Side-chain swaps in a minibinder against a DUF3850 protein

The target is a DUF3850 domain-containing protein from Bacillota.

Target sequence: MPNVHYLKTWTPFFNDIKSGIKQFEVRKNDRDYEVGDTLILEEFEPNKERYTGAWIPKLVTYKLDDIRFVKEGYVILGMVDIKF

Starting binder sequence: DDNDIDPDRPGNRKVTIKDFKSSLKKVIAAYAKKFGKKKAAKVHKDVLAQAEKLYPGAGTLTFTQIAKILSKVDIDDPLSFLVMLLKKLDALQ

Co-folded model of the target and the binder:
């Protein structure tokens, strides 16, 4: 089974992901992210410094870490909804 | 971050073993309709065995621990299985 990553996601970005406007994540490449992995995006309100308890599962479908286009040490992850 | 101990974090959400087993039965029933009763019975047995192996005697499991349990079992469409299970557990909260 591929890895499952739990990621703090600020409310404005979480809402954009929930609505479908945002279909990617920009993260520090501090984990072993791979295509086929699951992201569990955990909504966090930075102004209140709290998790809301809402979450969204995503399937990673693309990994872009080419330093010509992505700042070194970072990764862009394309993702889609997980259907069940 | 995966190491954040905040109890309001979905990954740290605790469920009782009783609720885990109850919700698991429901997900297994759905799995059986798609992949057959024989495969479903094996997955059910293997998930319970792995839960006890990884977290012996535990009264509760977190969502993160449940994902780890399923990662050790051979399951058809394992991510859909996980998400369905977590959503059923969330519905009990």
């Amino acid at each position: 089974m591929p890895n499952v990553h739990y990621l703090k996601t600020w409310t404005p970005f979480f809402n954009d992901i929930k609505s479908g406007i945002k279909q990617f994540e920009v993260r520090k490449n501090d984990r072993d992210y791979e295509v086929g992995d699951t992201l569990i995006l955990e909504e966090f309100e930075p102004n209140k410094e709290r998790y809301t308890g809402a979450w969204i599962p995503k399937l990673v479908t693309y990994k872009l870490d080419d330093i010509r286009f992505v700042k070194e040490g970072y990764v862009i992850l394309g993702m889609v909804d997980i259907k069940f | 971050d995966d190491n954040d101990i905040d109890p309001d974090r979905p990954g740290n959400r605790k469920v009782t073993i009783k609720d885990f087993k109850s919700s698991l039965k429901k997900v297994i029933a759905a799995y059986a309709k798609k992949f057959g009763k024989k495969k479903a019975a094996k997955v059910h047995k293997d998930v319970l065995a792995q839960a006890e192996k990884l977290y012996p005697g535990a009264g509760t499991l977190t969502f993160t621990q449940i994902a780890k349990i399923l990662s050790k079992v051979d399951i058809d469409d394992p991510l859909s299985f996980l998400v369905m299970l977590l959503k059923k557990l969330d519905a009990l909260q």

All structures and binding effects described here come from computation, and none from measurement.

1. Now, when it comes to T64R, predicted binding to the target gets much better. The threonine, in the binder's helix 3, only grazes target Y6, whereas the longer arginine lies against it. Binder R9 also gains a hydrogen bond to the backbone of that tyrosine. Arginine's long, flat-tipped side chain suits an aromatic neighbour, so better coverage of this strand residue plausibly explains the gain. The variant becomes the running best.

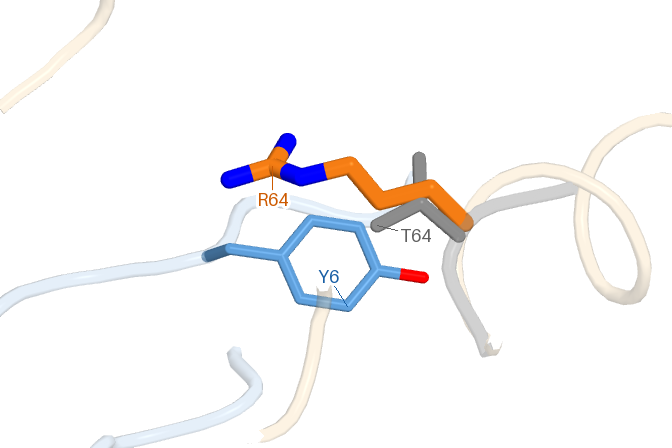
T64R beside target Y6, with the old side chain in gray, the new one in orange and the target in blue. In every panel, a dashed line is a polar contact in that particular model; the text counts only contacts that most of the models share.

2. For A67S with P78F, the predicted binding outlook is positive. In helix 3, the alanine hardly reaches the target, while serine rests against target V4 and Y6 and hydrogen-bonds to the latter. In helix 4, phenylalanine trades the proline's contact with target M1 for P2 and V4. Binder F63 now meets target Y6 too, adding a hydrogen bond from its own backbone, although binder S80 and M84 lose contacts with the target's C-terminal end. A closer fit along the target strand seems to outweigh that loss, but neither swap can take the credit alone. Both are carried forward.

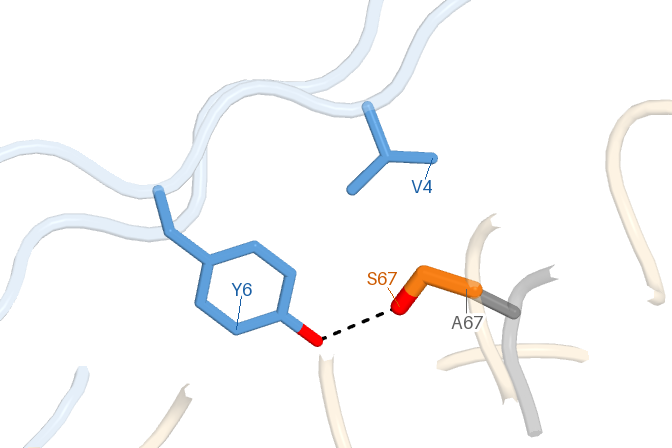
A67S with target V4 and Y6.

3. The S71V variant is expected to show binding on par with the running best. This helix 3 serine skims target M1 and P2, and valine extends that faint contact to N3 and V4. The position appears too peripheral for a small hydrophobic group to bury much surface. The swap is not kept.

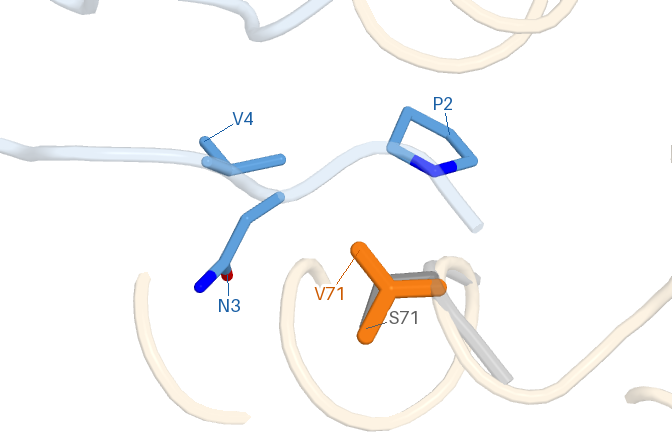
S71V with target P2, N3 and V4.

4. S67Y is predicted to make a far poorer binder than the running best. Tyrosine stays against target V4 and hydrogen-bonds to the backbone of target P2, but gives up the serine's hold on target Y6. Binder F63 also lets go of that residue, and binder D4 loses its hydrogen bond to target Y51. The ring is probably too large for this close approach of helix to strand, and contacts regained at target K83 and F84 do not compensate. Serine stays.

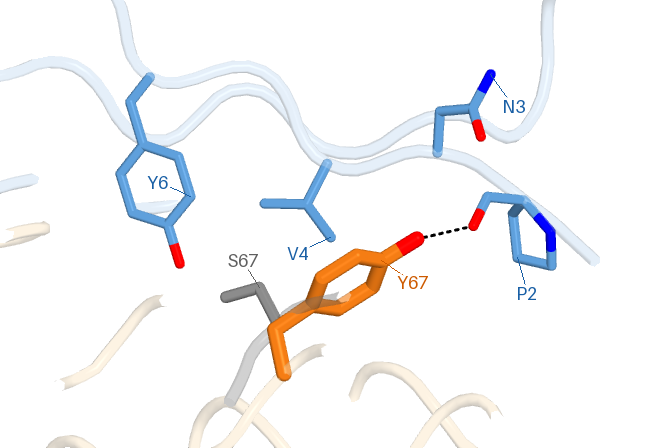
S67Y with target P2, N3, V4 and Y6.

5. For modelled binding to the target, R9S is neutral. The arginine, in the binder's N-terminal loop, forms a salt bridge with target E42, hydrogen-bonds to the backbone of target Y6 and leans on target Y51. Serine keeps the last contact and hydrogen-bonds to the glutamate. Binder R64 takes over the salt bridge, which may be why the shorter side chain is tolerated. The running best is unchanged.

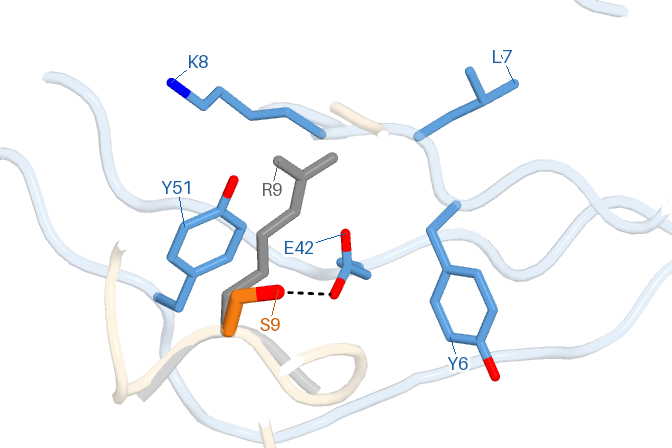
R9S with target Y6, L7, K8, E42 and Y51.

6. F63Y, R64A and S67A together bring a large predicted impairment. All three lie in helix 3. Binder Y63 keeps its backbone hydrogen bond to target Y6 but loses the phenylalanine's packing against target Y6 and W55. Both alanines still touch target Y6, yet the hydrogen bonds it had with binder S67 and R9 disappear. A looser grip on this aromatic patch is the likely cause, though the blame cannot be divided among the swaps. None is kept.

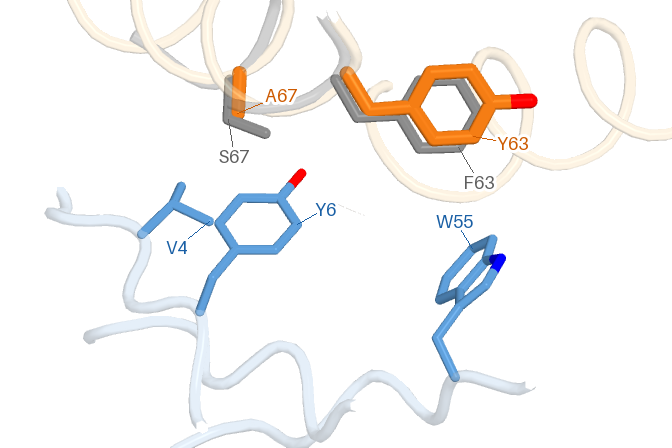
S67A and F63Y with target V4, Y6 and W55.

7. When it comes to P10D, predicted binding gets much worse. The loop proline nestles against target E42, G53 and W55. The variant cannot be placed reliably on the target, so the aspartate's contacts are unknown. It may be repelled by the nearby glutamate, or the loop may need proline's rigidity and nonpolar ring. Proline stays.

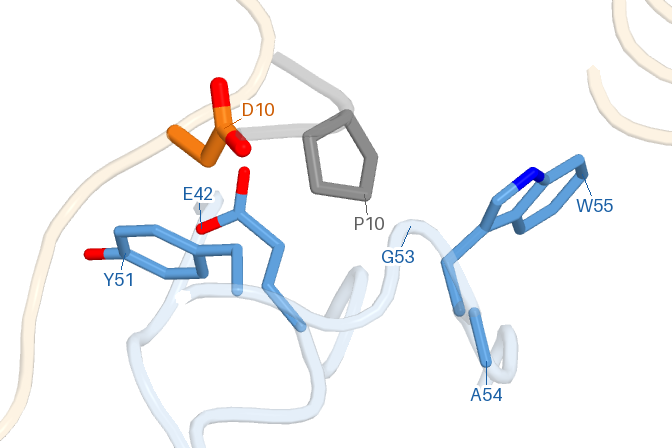
P10D, with the variant overlaid on the earlier design's pose, beside target E42, Y51, G53, A54 and W55.

8. For F63L, L82F and D90E, the computed binding outlook is strongly negative. Leucine retains the backbone hydrogen bond at binder position 63 but no longer presses against target Y6 and W55, and binder S67 loses its hydrogen bond. In helix 4, F82 reaches beyond target V4 to T38 and I40, while E90 preserves a hydrogen bond to target W55. Binder S71 gains one to the backbone of target P2. As in round 6, lost aromatic packing at position 63 is a reasonable suspect, but it is not isolated. The set is dropped.

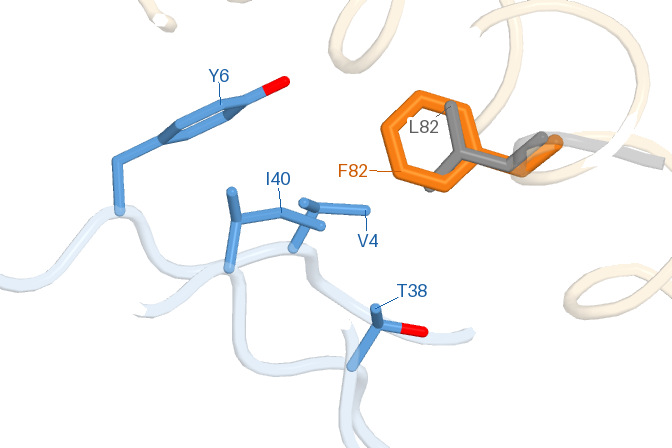
L82F with target V4, Y6, T38 and I40.

9. The variant with R13Q, S71T and L79A is expected to bind more strongly than the running best. In the loop, Q13 gives up the arginine's hydrogen bond to the backbone of target G53. Binder T71 only brushes the target's N-terminus. In helix 4, the leucine meets target T38, L59 and I82, and alanine keeps just I82. Its neighbours gain, however: binder S80 hydrogen-bonds to the backbone of target K83, binder L82 meets target T38, and binder M84 meets target F84. A smaller residue may let the helix settle better, although no swap is tested alone. All three are carried forward.

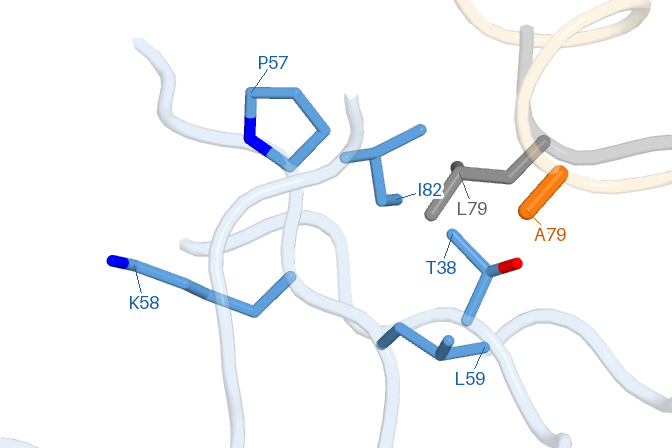
L79A with target T38, P57, K58, L59 and I82.

10. G59D with I66V is a probable wash for predicted binding. Binder position 59 is in a loop and 66 is in helix 3, and neither makes lasting contact with the target before or after. That fits the lack of effect, and neither swap is kept.

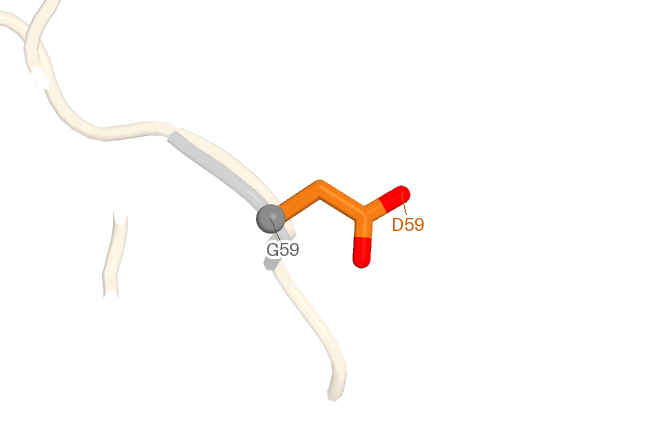
G59D, with no target residue near enough to be drawn.

11. Now, with R9N and G11F, predicted binding gets much worse. Asparagine behaves like the serine of round 5, hydrogen-bonding to target E42 while binder R64 supplies the salt bridge. Binder F11 lies against target Y6, I40 and W55, but the glycine's backbone hydrogen bond to target E42 is gone. Binder P10 also leaves that glutamate, and binder F63 loses its hold on target Y6. The new ring seems the likelier culprit, making its contacts at the expense of better ones. Both swaps are dropped.

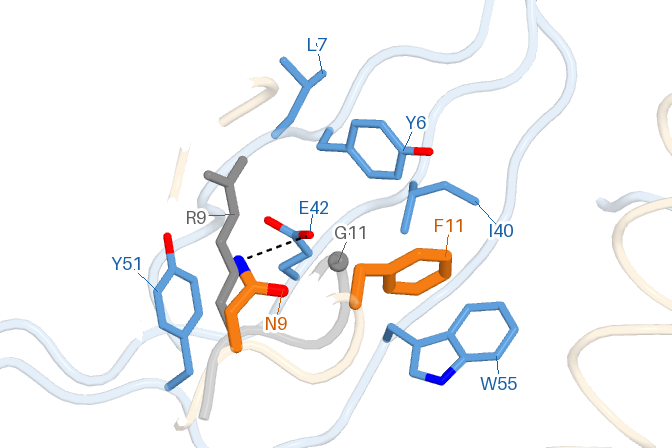
R9N and G11F with target Y6, L7, I40, E42, Y51 and W55.

12. For P10H, G11V and K72V, the predicted binding outlook is sharply negative. Histidine touches and hydrogen-bonds to target E42 and W55, but lacks the proline's contact with target G53. Binder V11 keeps its backbone hydrogen bond to the glutamate and moves against target Y6, while position 72 in helix 3 still only grazes target M1. Binder F63 again parts from target Y6, and binder D1 loses its salt bridge with target R31. As in round 11, added bulk in the loop may be crowding out helix 3. The running best stands.

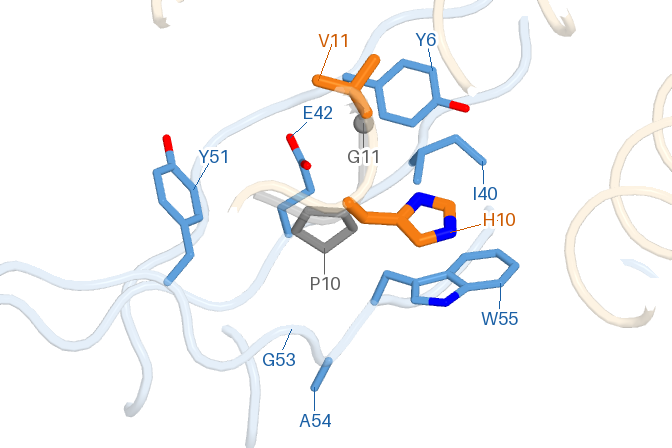
P10H and G11V with target residues including Y6, E42, G53 and W55.

13. The D4L variant is predicted to bind about as well as the running best. The loop aspartate rests on target Y51 and hydrogen-bonds to it, whereas leucine finds no stable partner. The salt bridge from binder D1 to target R31 also goes. These contacts near the binder's tip presumably add little, as is common for exposed polar pairs. The swap is not kept.

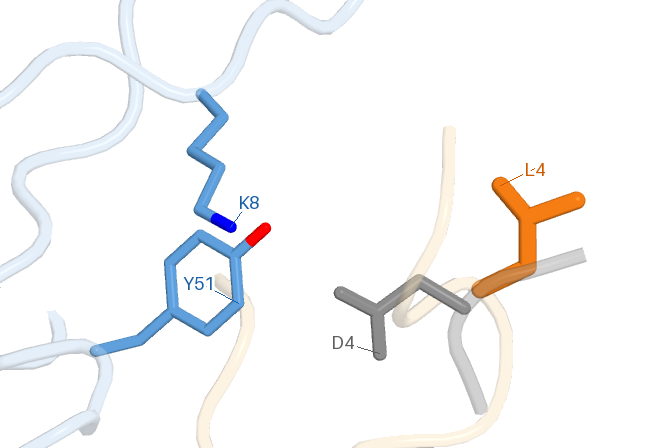
D4L with target K8 and Y51.

14. For computed binding to the target, the combination of D6S, R9A and A49K is neutral. Both shortened loop residues still touch target Y51, and position 49 in helix 2 remains out of contact. Alanine loses the arginine's links to target Y6 and E42, but binder R64 again pairs with the glutamate and binder P10 reaches target Y51. This supports the idea that neighbours can cover for binder R9. The running best is unchanged.

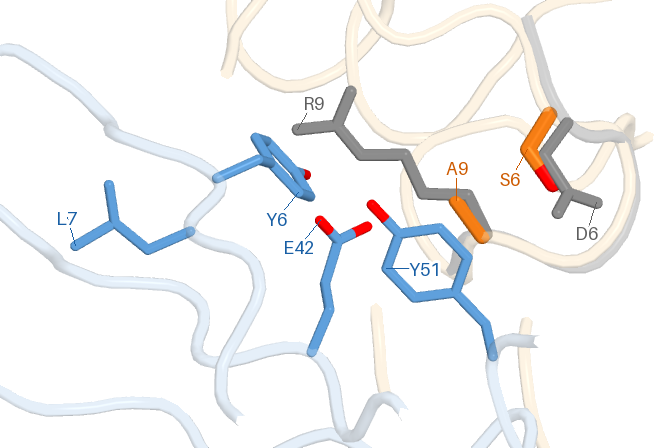
R9A and D6S with target Y6, L7, E42 and Y51.

15. P10Y is a probable impairment to modelled binding. Tyrosine keeps the proline's contact with target W55 but exchanges target E42 and G53 for Y6 and I40. Binder F63 then stops packing against both target aromatics, and binder D90 no longer rests on the tryptophan. The ring appears to compete for a surface that the binder already covers. Proline stays.

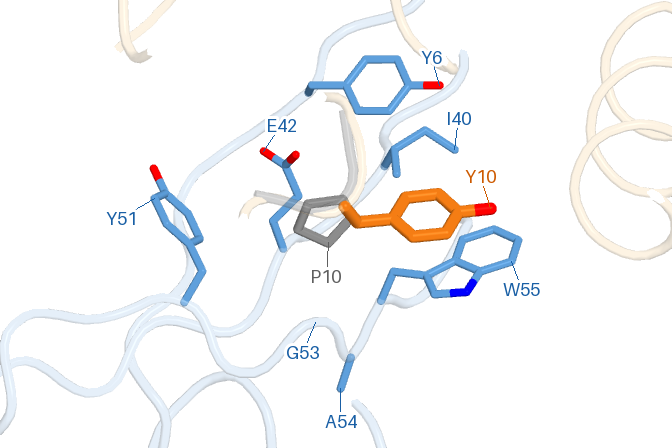
P10Y with target residues including Y6, I40, E42, G53 and W55.

16. When it comes to L82N, predicted binding stays about where it was. The helix 4 leucine sits against target V4 and T38, which asparagine scarcely reaches, while binder P10 gains contact with target Y51. Either the leucine contributes little or the new contact offsets its loss. The swap is not kept.

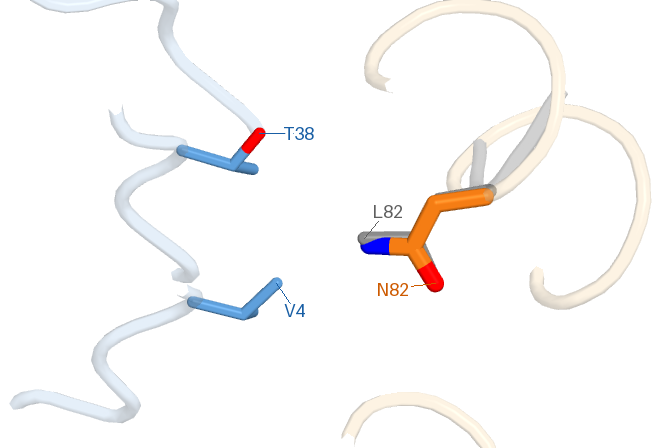
L82N with target V4 and T38.

The best design overall is that of round 9, carrying R13Q, T64R, A67S, S71T, P78F and L79A. It is predicted to bind far better than the start, and its interface is modelled with confidence.

Final binder sequence: DDNDIDPDRPGNQKVTIKDFKSSLKKVIAAYAKKFGKKKAAKVHKDVLAQAEKLYPGAGTLTFRQISKILTKVDIDDFASFLVMLLKKLDALQ

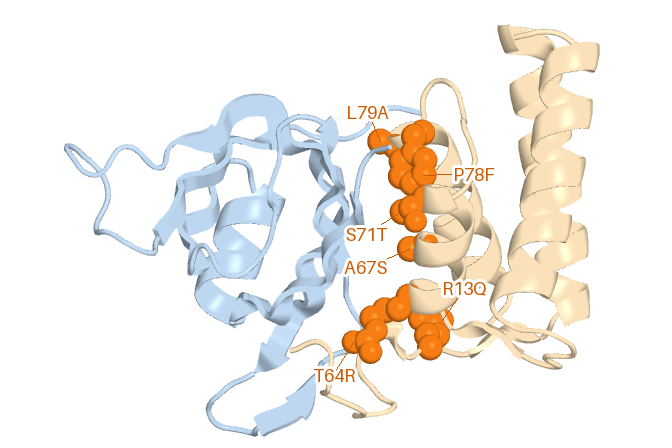
The whole final complex, with the target in pale blue, the binder in pale orange and the side chains that differ from the start as orange spheres.

The predictions favor a binder that holds target Y6 and W55 with helix 3. That means phenylalanine at position 63 to span both rings, a long arginine at 64, and a small, hydrogen-bonding serine at 67. In the binder's loop, they favor proline at 10 and glycine at 11, which fit compactly beside target E42. In helix 4, they favor an aromatic residue at 78 against target P2 and V4 and a small one at 79, though each is tested only alongside other swaps. Binder V83, M84, L86 and K87 complete the modelled interface over target W55, P57, I82 and F84, but are never varied.

Binder positions 4, 6, 9 and 71 tolerate the substitutions tried in neutral or improved variants, and 82 accepts asparagine. What the predictions disfavor is bulk at 10, 11 or 67, an acidic residue at 10, and changes that pull binder F63 off target Y6, even when they bring new contacts elsewhere.